A leucine on a helix shares its binding site with the edge of a β-strand in this target, phosphoribosyl-AMP cyclohydrolase from the sponge Geodia barretti. The binder is a nanobody. Every structure and effect on binding below is computed, and none is measured.

Target sequence, possibly a single domain: MKILSELKYDRDGLVAAVIQDETNNEILMVGYMNTEAIRETLNAGRVCFWSRSRQKLWIKGETSGHTQTVKSIAVDCDGDALLIKG

Starting nanobody: DVQLVESGGGLVQAGGSLGLSCAASGTTSNIITMGWYRQAPGKQREMVATSISTDNLNYADSAKGRFTISRDNAKNTVYLQMNSLKPEDTAVYYCNYVKEETEYKLKFYWGQGTQVTVSS

Modelled complex:
């Protein structure tokens, strides 16, 4: 997929991901993703981040059930961030 | 835009079978993934099966050996055959199509969901 090949990861293999509510455009959060987190987000259809402090994946909203279905994923024009609407 | 129409849900006894279908209409070029997800009350939506192509299929562990995804690209339709159903398969099942909107943007289309209820 081109979305993965266009990303510019930082020295720790991470890219910023900005999560925005598709209906009202509020910024819901900003987190970081490595390639595994991006792959999981694409495969599961819900946002999955990488936690540096815990060295593992984590999924926003997994206990509440709230609004984690992905509506779109775009790479920003500089290739160093993802915009994910959900 | 892509519009999705799901069908095939219903009530079935444990051990039974159901077949789901989901037809896409509208601008269906560049659809790369078709899939099925489910959400039980109080739980997260989870992947059940996805098809990137006729030869690239992915299944959740809970579905392996019991569920089969297939796609008919000429009809822009994805199917899920569910066999040996268990009460824990009870959920709303959603179809999902992923389209490459541009070289740099993927758009996810979701159906309205169809209820599957498995009684013991």
């Amino acid at each position: 997929m081109k979305i993965l090949s266009e990303l510019k990861y930082d020295r720790d293999g991470l890219v910023a991901a900005v999560i925005q509510d598709e209906t009202n455009n509020e910024i819901l959060m900003v987190g970081y993703m490595n390639t595994e987190a991006i792959r999981e987000t694409l495969n599961a259809g819900r946002v999955c981040f990488w936690s540096r402090s815990r060295q593992k994946l984590w999924i926003k909203g997994e206990t509440s059930g709230h609004t984690q279905t992905v509506k779109s994923i775009a790479v920003d024009c500089d290739g160093d961030a993802l915009l994910i609407k959900g | 835009d892509v519009q999705l129409v799901e069908s095939g849900g219903g009530l079935v006894q444990a051990g039974g079978s159901l077949g789901l279908s989901c037809a896409a209409s509208g601008t269906t070029s560049n659809i790369i993934t078709m899939g099925w997800y489910r959400q039980a009350p109080g739980k997260q939506r989870e992947m059940v099966a996805t098809s990137i192509s006729t030869d690239n299929l992915n299944y959740a562990d809970s579905a392996k050996g019991r569920f089969t995804i297939s796609r008919d690209n000429a009809k822009n339709t994805v199917y899920l055959q569910m066999n040996s159903l268990k009460p824990e398969d009870t959920a709303v099942y959603y179809c999902n199509y992923v389209k490459e909107e541009t070289e740099y943007k993927l758009k996810f289309y979701w159906g309205q969901g169809t209820q599957v209820t498995v009684s013991s």

Numbering is sequential along each chain, not by an antibody scheme. The binder's CDR3 loop pairs backbone to backbone with target Lys71, Ile73 and Val75, while its framework meets target Asn43, Arg46 and Thr69. All substitutions are in the binder. Each design is built from and compared with the running best, initially the starting nanobody.

## Design 1

What does Tyr104 to Arg do in CDR3?

Prediction: Computed binding goes up, making this the running best. Tyrosine packs against target Glu6. Arginine forms a salt bridge with it, keeps the backbone pairing with target Val75 and reaches target Asp76 and Cys77. A long, positive side chain seems to suit this acidic neighborhood.

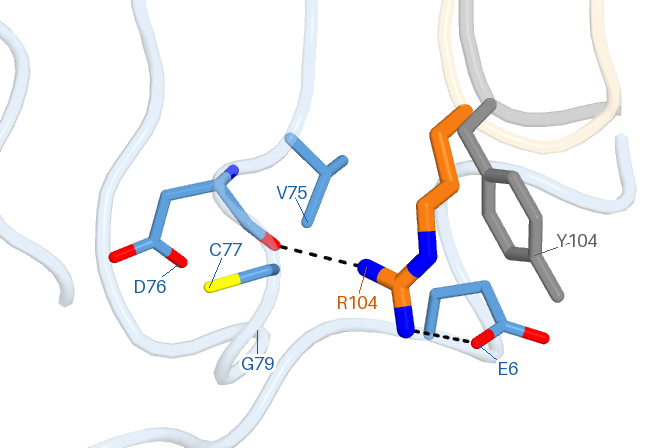
Tyr104 to Arg near target Glu6, Val75 and Asp76, with the old side chain gray, the new one orange and target residues blue. Each close-up shows one of several predicted models, with close polar atoms joined by dashes; only those that persist from model to model count as bonds in the text.

## Design 2

What follows from Thr33 to Glu, Leu106 to Gly and Lys107 to Leu?

Prediction: Computed binding falls sharply, with no reliable complex. Thr33 and Lys107 only graze the target, whereas Leu106 packs against target Ile3 and pairs with target Ile73. Flexible glycine may undo that anchor, though the substitutions cannot be separated.

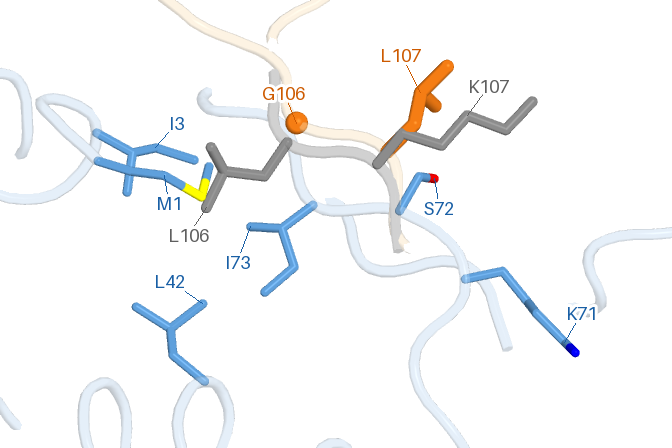
Leu106 to Gly and Lys107 to Leu near target Ile3, Ser72 and Ile73.

## Design 3

How does Phe108 to Tyr fare?

Prediction: Computed binding holds level. Both rings nestle among target Leu42, Val70, Lys71 and Ile73. Tyrosine adds a hydrogen bond to that leucine's backbone, while binder Gln44 loses one to target Arg46. Phenylalanine stays.

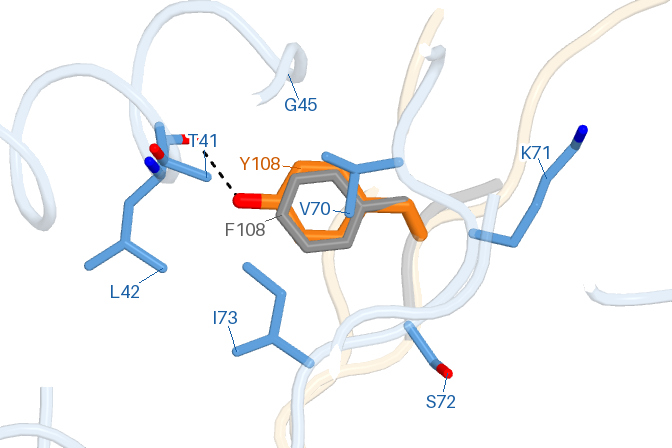
Phe108 to Tyr near target Leu42, Val70 and Ile73.

## Design 4

What does Thr33 to Leu do in CDR1?

Prediction: It is predicted to boost binding greatly and becomes the running best. Threonine merely brushes target Met1, but leucine packs against target Leu42, as binder Val98 now does too. Binder Thr50 gains a hydrogen bond to target Asn43. The longer nonpolar side chain probably completes a hydrophobic cluster.

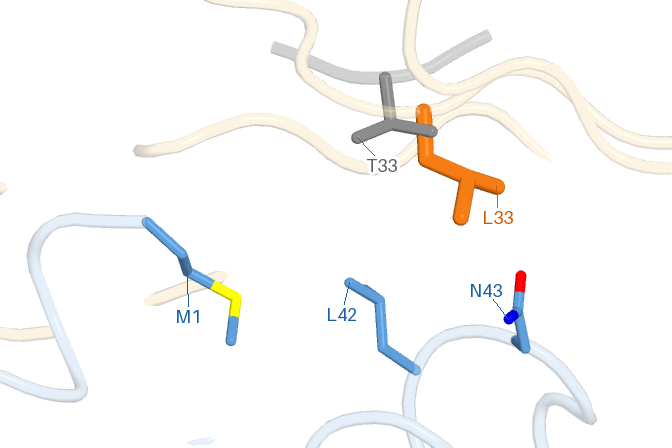
Thr33 to Leu near target Met1, Leu42 and Asn43.

## Design 5

What about Thr50 to Ser, Leu106 to Lys and Phe108 to Ala?

Prediction: The design comes out far behind, with no dependable placement. The original residues hydrogen-bond to target Asn43 and cover target Ile3, Leu42 and Ile73. Adding charge to this oily surface while removing a ring is a plausible cause.

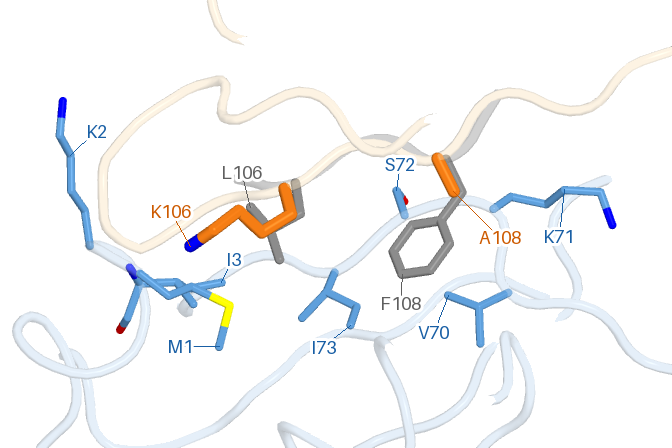
Phe108 to Ala and Leu106 to Lys, overlaid on the earlier pose, near target Ile3, Val70 and Ile73.

## Design 6

What happens with Phe108 to Gly?

Prediction: Computed binding goes down. The backbone still pairs with target Lys71, but the ring's packing against target Leu42, Val70 and Ile73 disappears. Backbone pairing apparently cannot make up for an empty pocket.

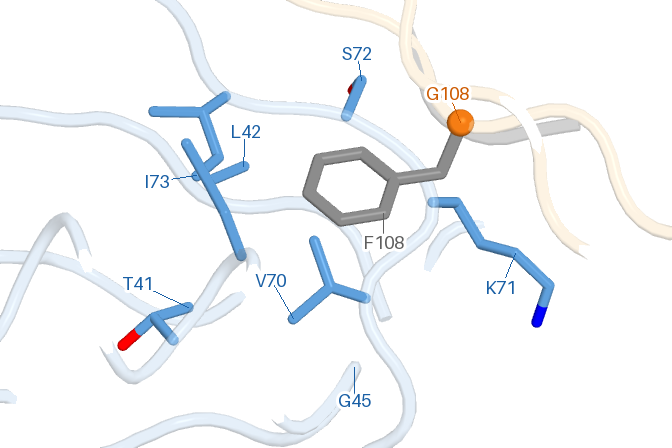
Phe108 to Gly near target Leu42, Lys71 and Ile73.

## Design 7

How do Leu33 to Trp, Val98 to Asp and Arg104 to Asp combine?

Prediction: They are predicted to diminish binding severely, leaving no credible complex. One aspartate replaces a nonpolar partner of target Leu42, and the other puts negative charge beside target Glu6. Either could be costly, as could tryptophan's bulk.

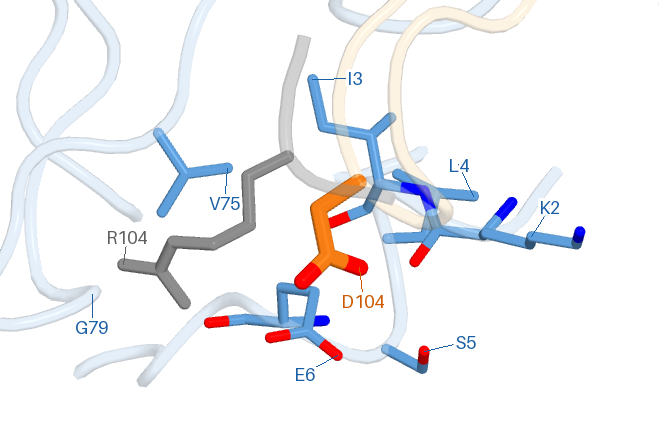
Arg104 to Asp, overlaid on the earlier pose, near target Glu6 and Val75.

## Design 8

What results from Leu33 to Trp, Glu100 to Gln and Arg104 to Lys?

Prediction: Computed binding drops steeply. Tryptophan touches target Met1, Leu42 and Asn43, but binder Val98 loses its contact with that leucine. Glutamine gives up a hydrogen bond to target Lys2's backbone, and lysine lacks the salt bridge to target Glu6. This design cannot apportion the loss.

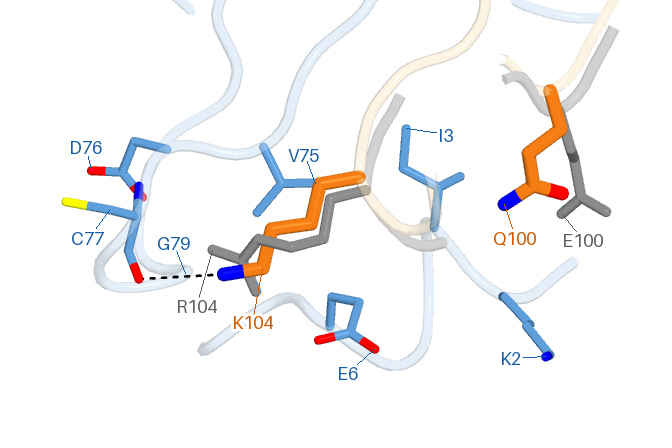
Arg104 to Lys and Glu100 to Gln near target Lys2, Glu6 and Val75.

## Design 9

What does Glu103 to Trp do?

Prediction: It comes out behind in the prediction. Glutamate packs against target Lys2, despite the like charge of target Glu6 nearby. Tryptophan finds no lasting contact, and binder Val98 slips off target Leu42. The lost packing may outweigh any relief from repulsion.

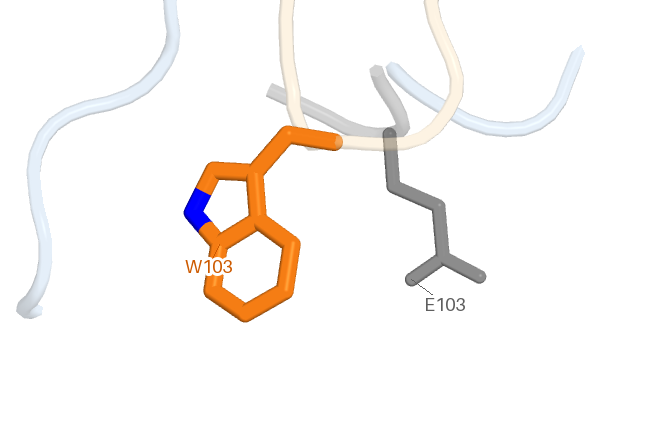
Glu103 to Trp, with the old binder overlaid on the new pose and no target residue close enough to draw.

## Design 10

What follows from Arg104 to Asp, Lys105 to Leu and Phe108 to Tyr?

Prediction: Computed binding plunges, and no trustworthy pose emerges. Tyr108 is tolerated alone in design 3, so suspicion falls on aspartate facing target Glu6, though replacing Lys105, which rests on target Ala74, may contribute.

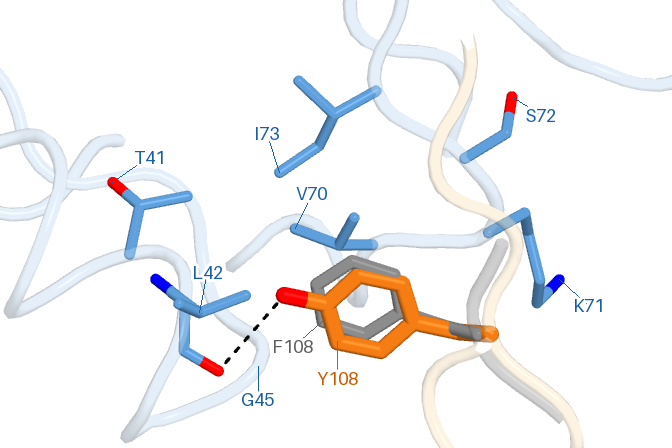
Phe108 to Tyr near target Leu42, Val70 and Ile73.

## Design 11

How does Phe108 to Leu fare?

Prediction: Computed binding is essentially unchanged. Leucine loses target Ile73 but still packs against target Leu42, Val70 and Lys71. The pocket seems to need hydrophobic bulk, aromatic or not. Phenylalanine is retained.

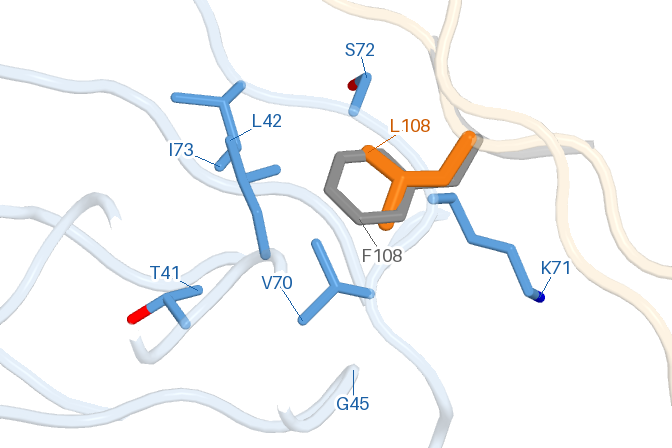
Phe108 to Leu near target Leu42, Val70 and Lys71.

## Design 12

What does Arg104 to Lys do alone?

Prediction: The two designs come out about even, and arginine stays. Lysine lacks the salt bridge but packs against target Glu6 and Val75 and hydrogen-bonds to target Cys77's backbone. Length and positive charge may suffice, which points to the other substitutions in design 8.

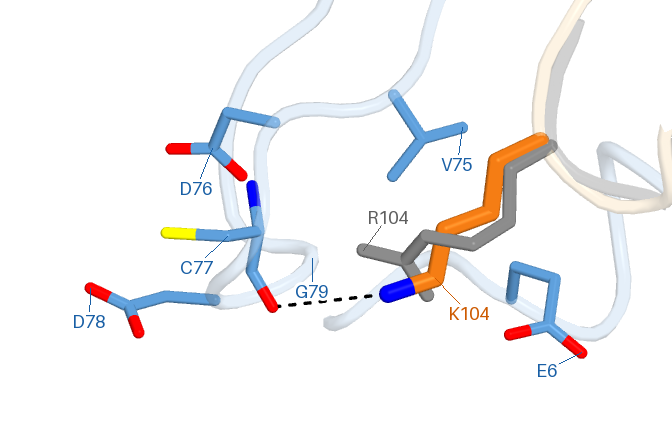
Arg104 to Lys near target Glu6, Val75 and Cys77.

## Design 13

What about Val98 to Ile, Glu103 to Pro and Lys105 to Tyr?

Prediction: Together they come out ahead, giving a new running best. Isoleucine keeps the contact with target Leu42. Proline removes a like charge near target Glu6, packs against it and gains a backbone hydrogen bond with target Ile3. Tyrosine covers target Ser72 as well as Ala74. No single substitution can claim the gain.

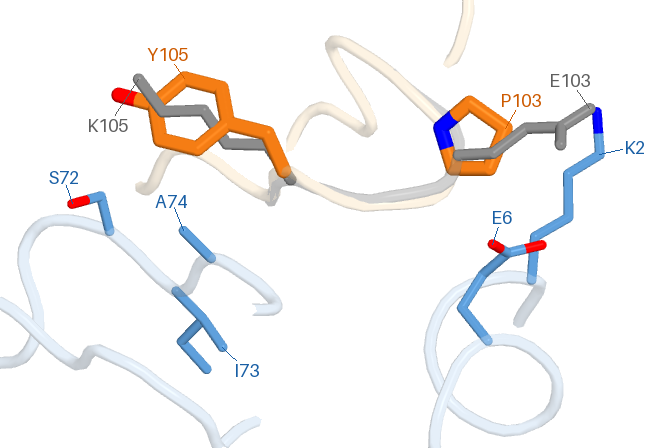
Glu103 to Pro and Lys105 to Tyr near target Glu6, Ser72 and Ala74.

## Design 14

What happens with Leu106 to Pro?

Prediction: It is predicted to diminish binding drastically, with no convincing complex. Leucine packs against target Ile3 and Leu42 and pairs with target Ile73. Proline has no backbone NH to donate and probably disrupts the strand pairing.

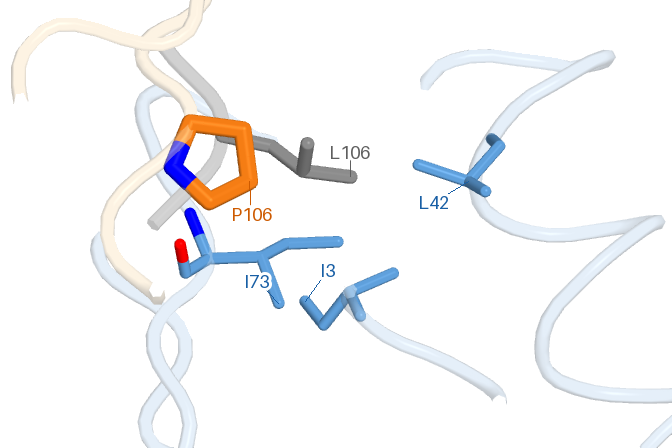
Leu106 to Pro near target Ile3, Leu42 and Ile73.

## Design 15

How does Ile98 to Phe fare?

Prediction: Computed binding goes far down. The ring keeps target Leu42 and adds target Met1, but binder Leu33 and Thr50 lose their contacts with target Leu42 and Asn43, respectively. It likely crowds its neighbors.

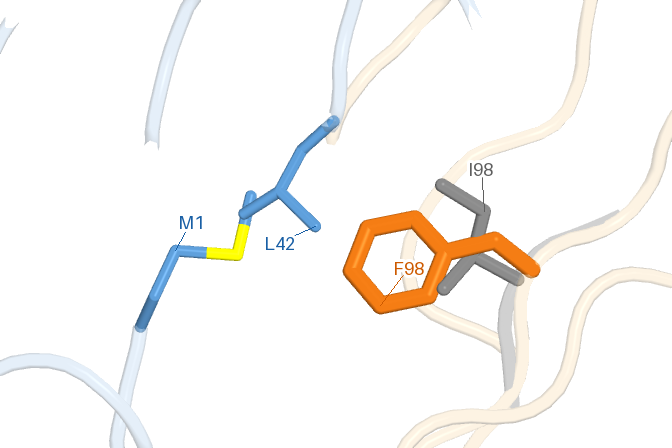
Ile98 to Phe near target Met1 and Leu42.

## Design 16

What results from Thr54 to Pro, Arg104 to Leu and Tyr105 to Leu?

Prediction: Computed binding declines. Position 54 has no lasting target contact either way. Leu104 forfeits the salt bridge to target Glu6 and hydrogen bonds to target Asp76 and Cys77, while Leu105 loses target Ser72. Both losses may matter.

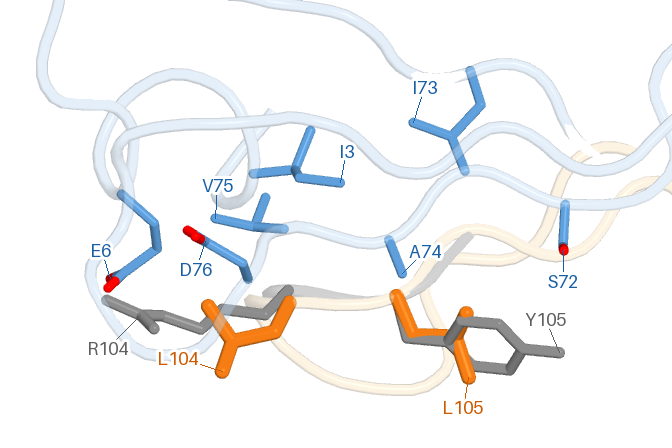
Arg104 to Leu and Tyr105 to Leu near target Glu6, Ser72 and Asp76.

## Design 17

How do Pro103 to Lys, Arg104 to His and Tyr105 to Trp combine?

Prediction: They come out behind. Lysine loses the backbone bond with target Ile3, and tryptophan misses target Ser72. Histidine, shorter than arginine and mostly neutral, hydrogen-bonds to target Glu6 but no longer reaches target Asp76 or Cys77. The cost may be shared.

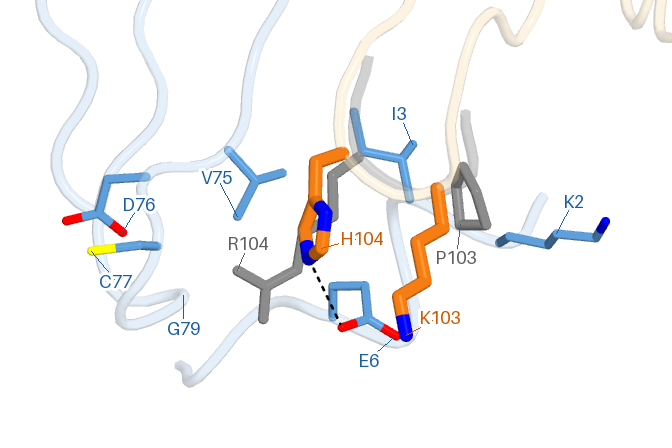
Arg104 to His and Pro103 to Lys near target Ile3, Glu6 and Val75.

## Design 18

What does Ile52 to Leu do in CDR2?

Prediction: Computed binding barely moves, probably because neither side chain steadily touches the target. Isoleucine is kept.

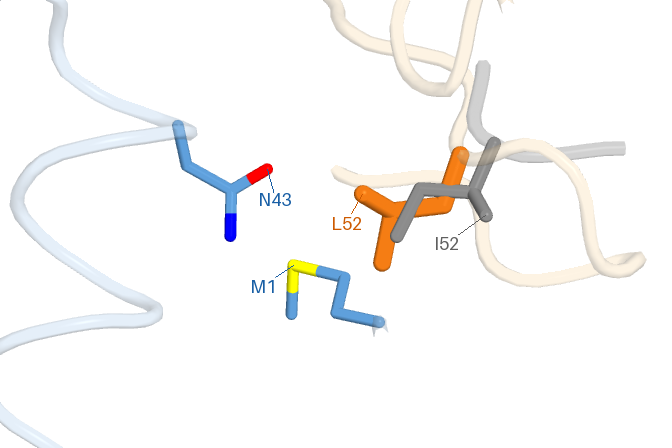
Ile52 to Leu near target Met1 and Asn43.

## The overall best

Design 13 is the overall best, far ahead of the start in predicted binding and with a confidently modelled interface. It carries Leu33, Ile98, Pro103, Arg104 and Tyr105.

Final nanobody: DVQLVESGGGLVQAGGSLGLSCAASGTTSNIILMGWYRQAPGKQREMVATSISTDNLNYADSAKGRFTISRDNAKNTVYLQMNSLKPEDTAVYYCNYIKEETPRYLKFYWGQGTQVTVSS

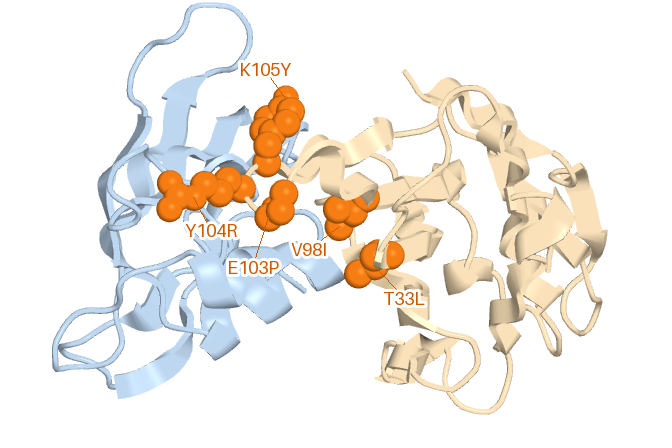
The final complex, with the target pale blue, the binder pale orange and side chains that differ from the start as orange spheres.

## What this target wants

The predictions favor a CDR3 whose positions 104, 106 and 108 pair with the target's strand, beside a hydrophobic cluster around target Leu42. That cluster does best with leucine at binder positions 33 and 106, a branched aliphatic residue at 98, and phenylalanine, tyrosine or leucine at 108. Position 104 suits arginine or lysine, facing target Glu6. Pro103 and Tyr105 are favored as a set with Ile98.

The predictions argue against proline at 106, glycine at 108, phenylalanine at 98 and tryptophan at 103. Less certainly, since these appear only in combinations, they disfavor tryptophan at 33, charge within the hydrophobic cluster and an acid at 104.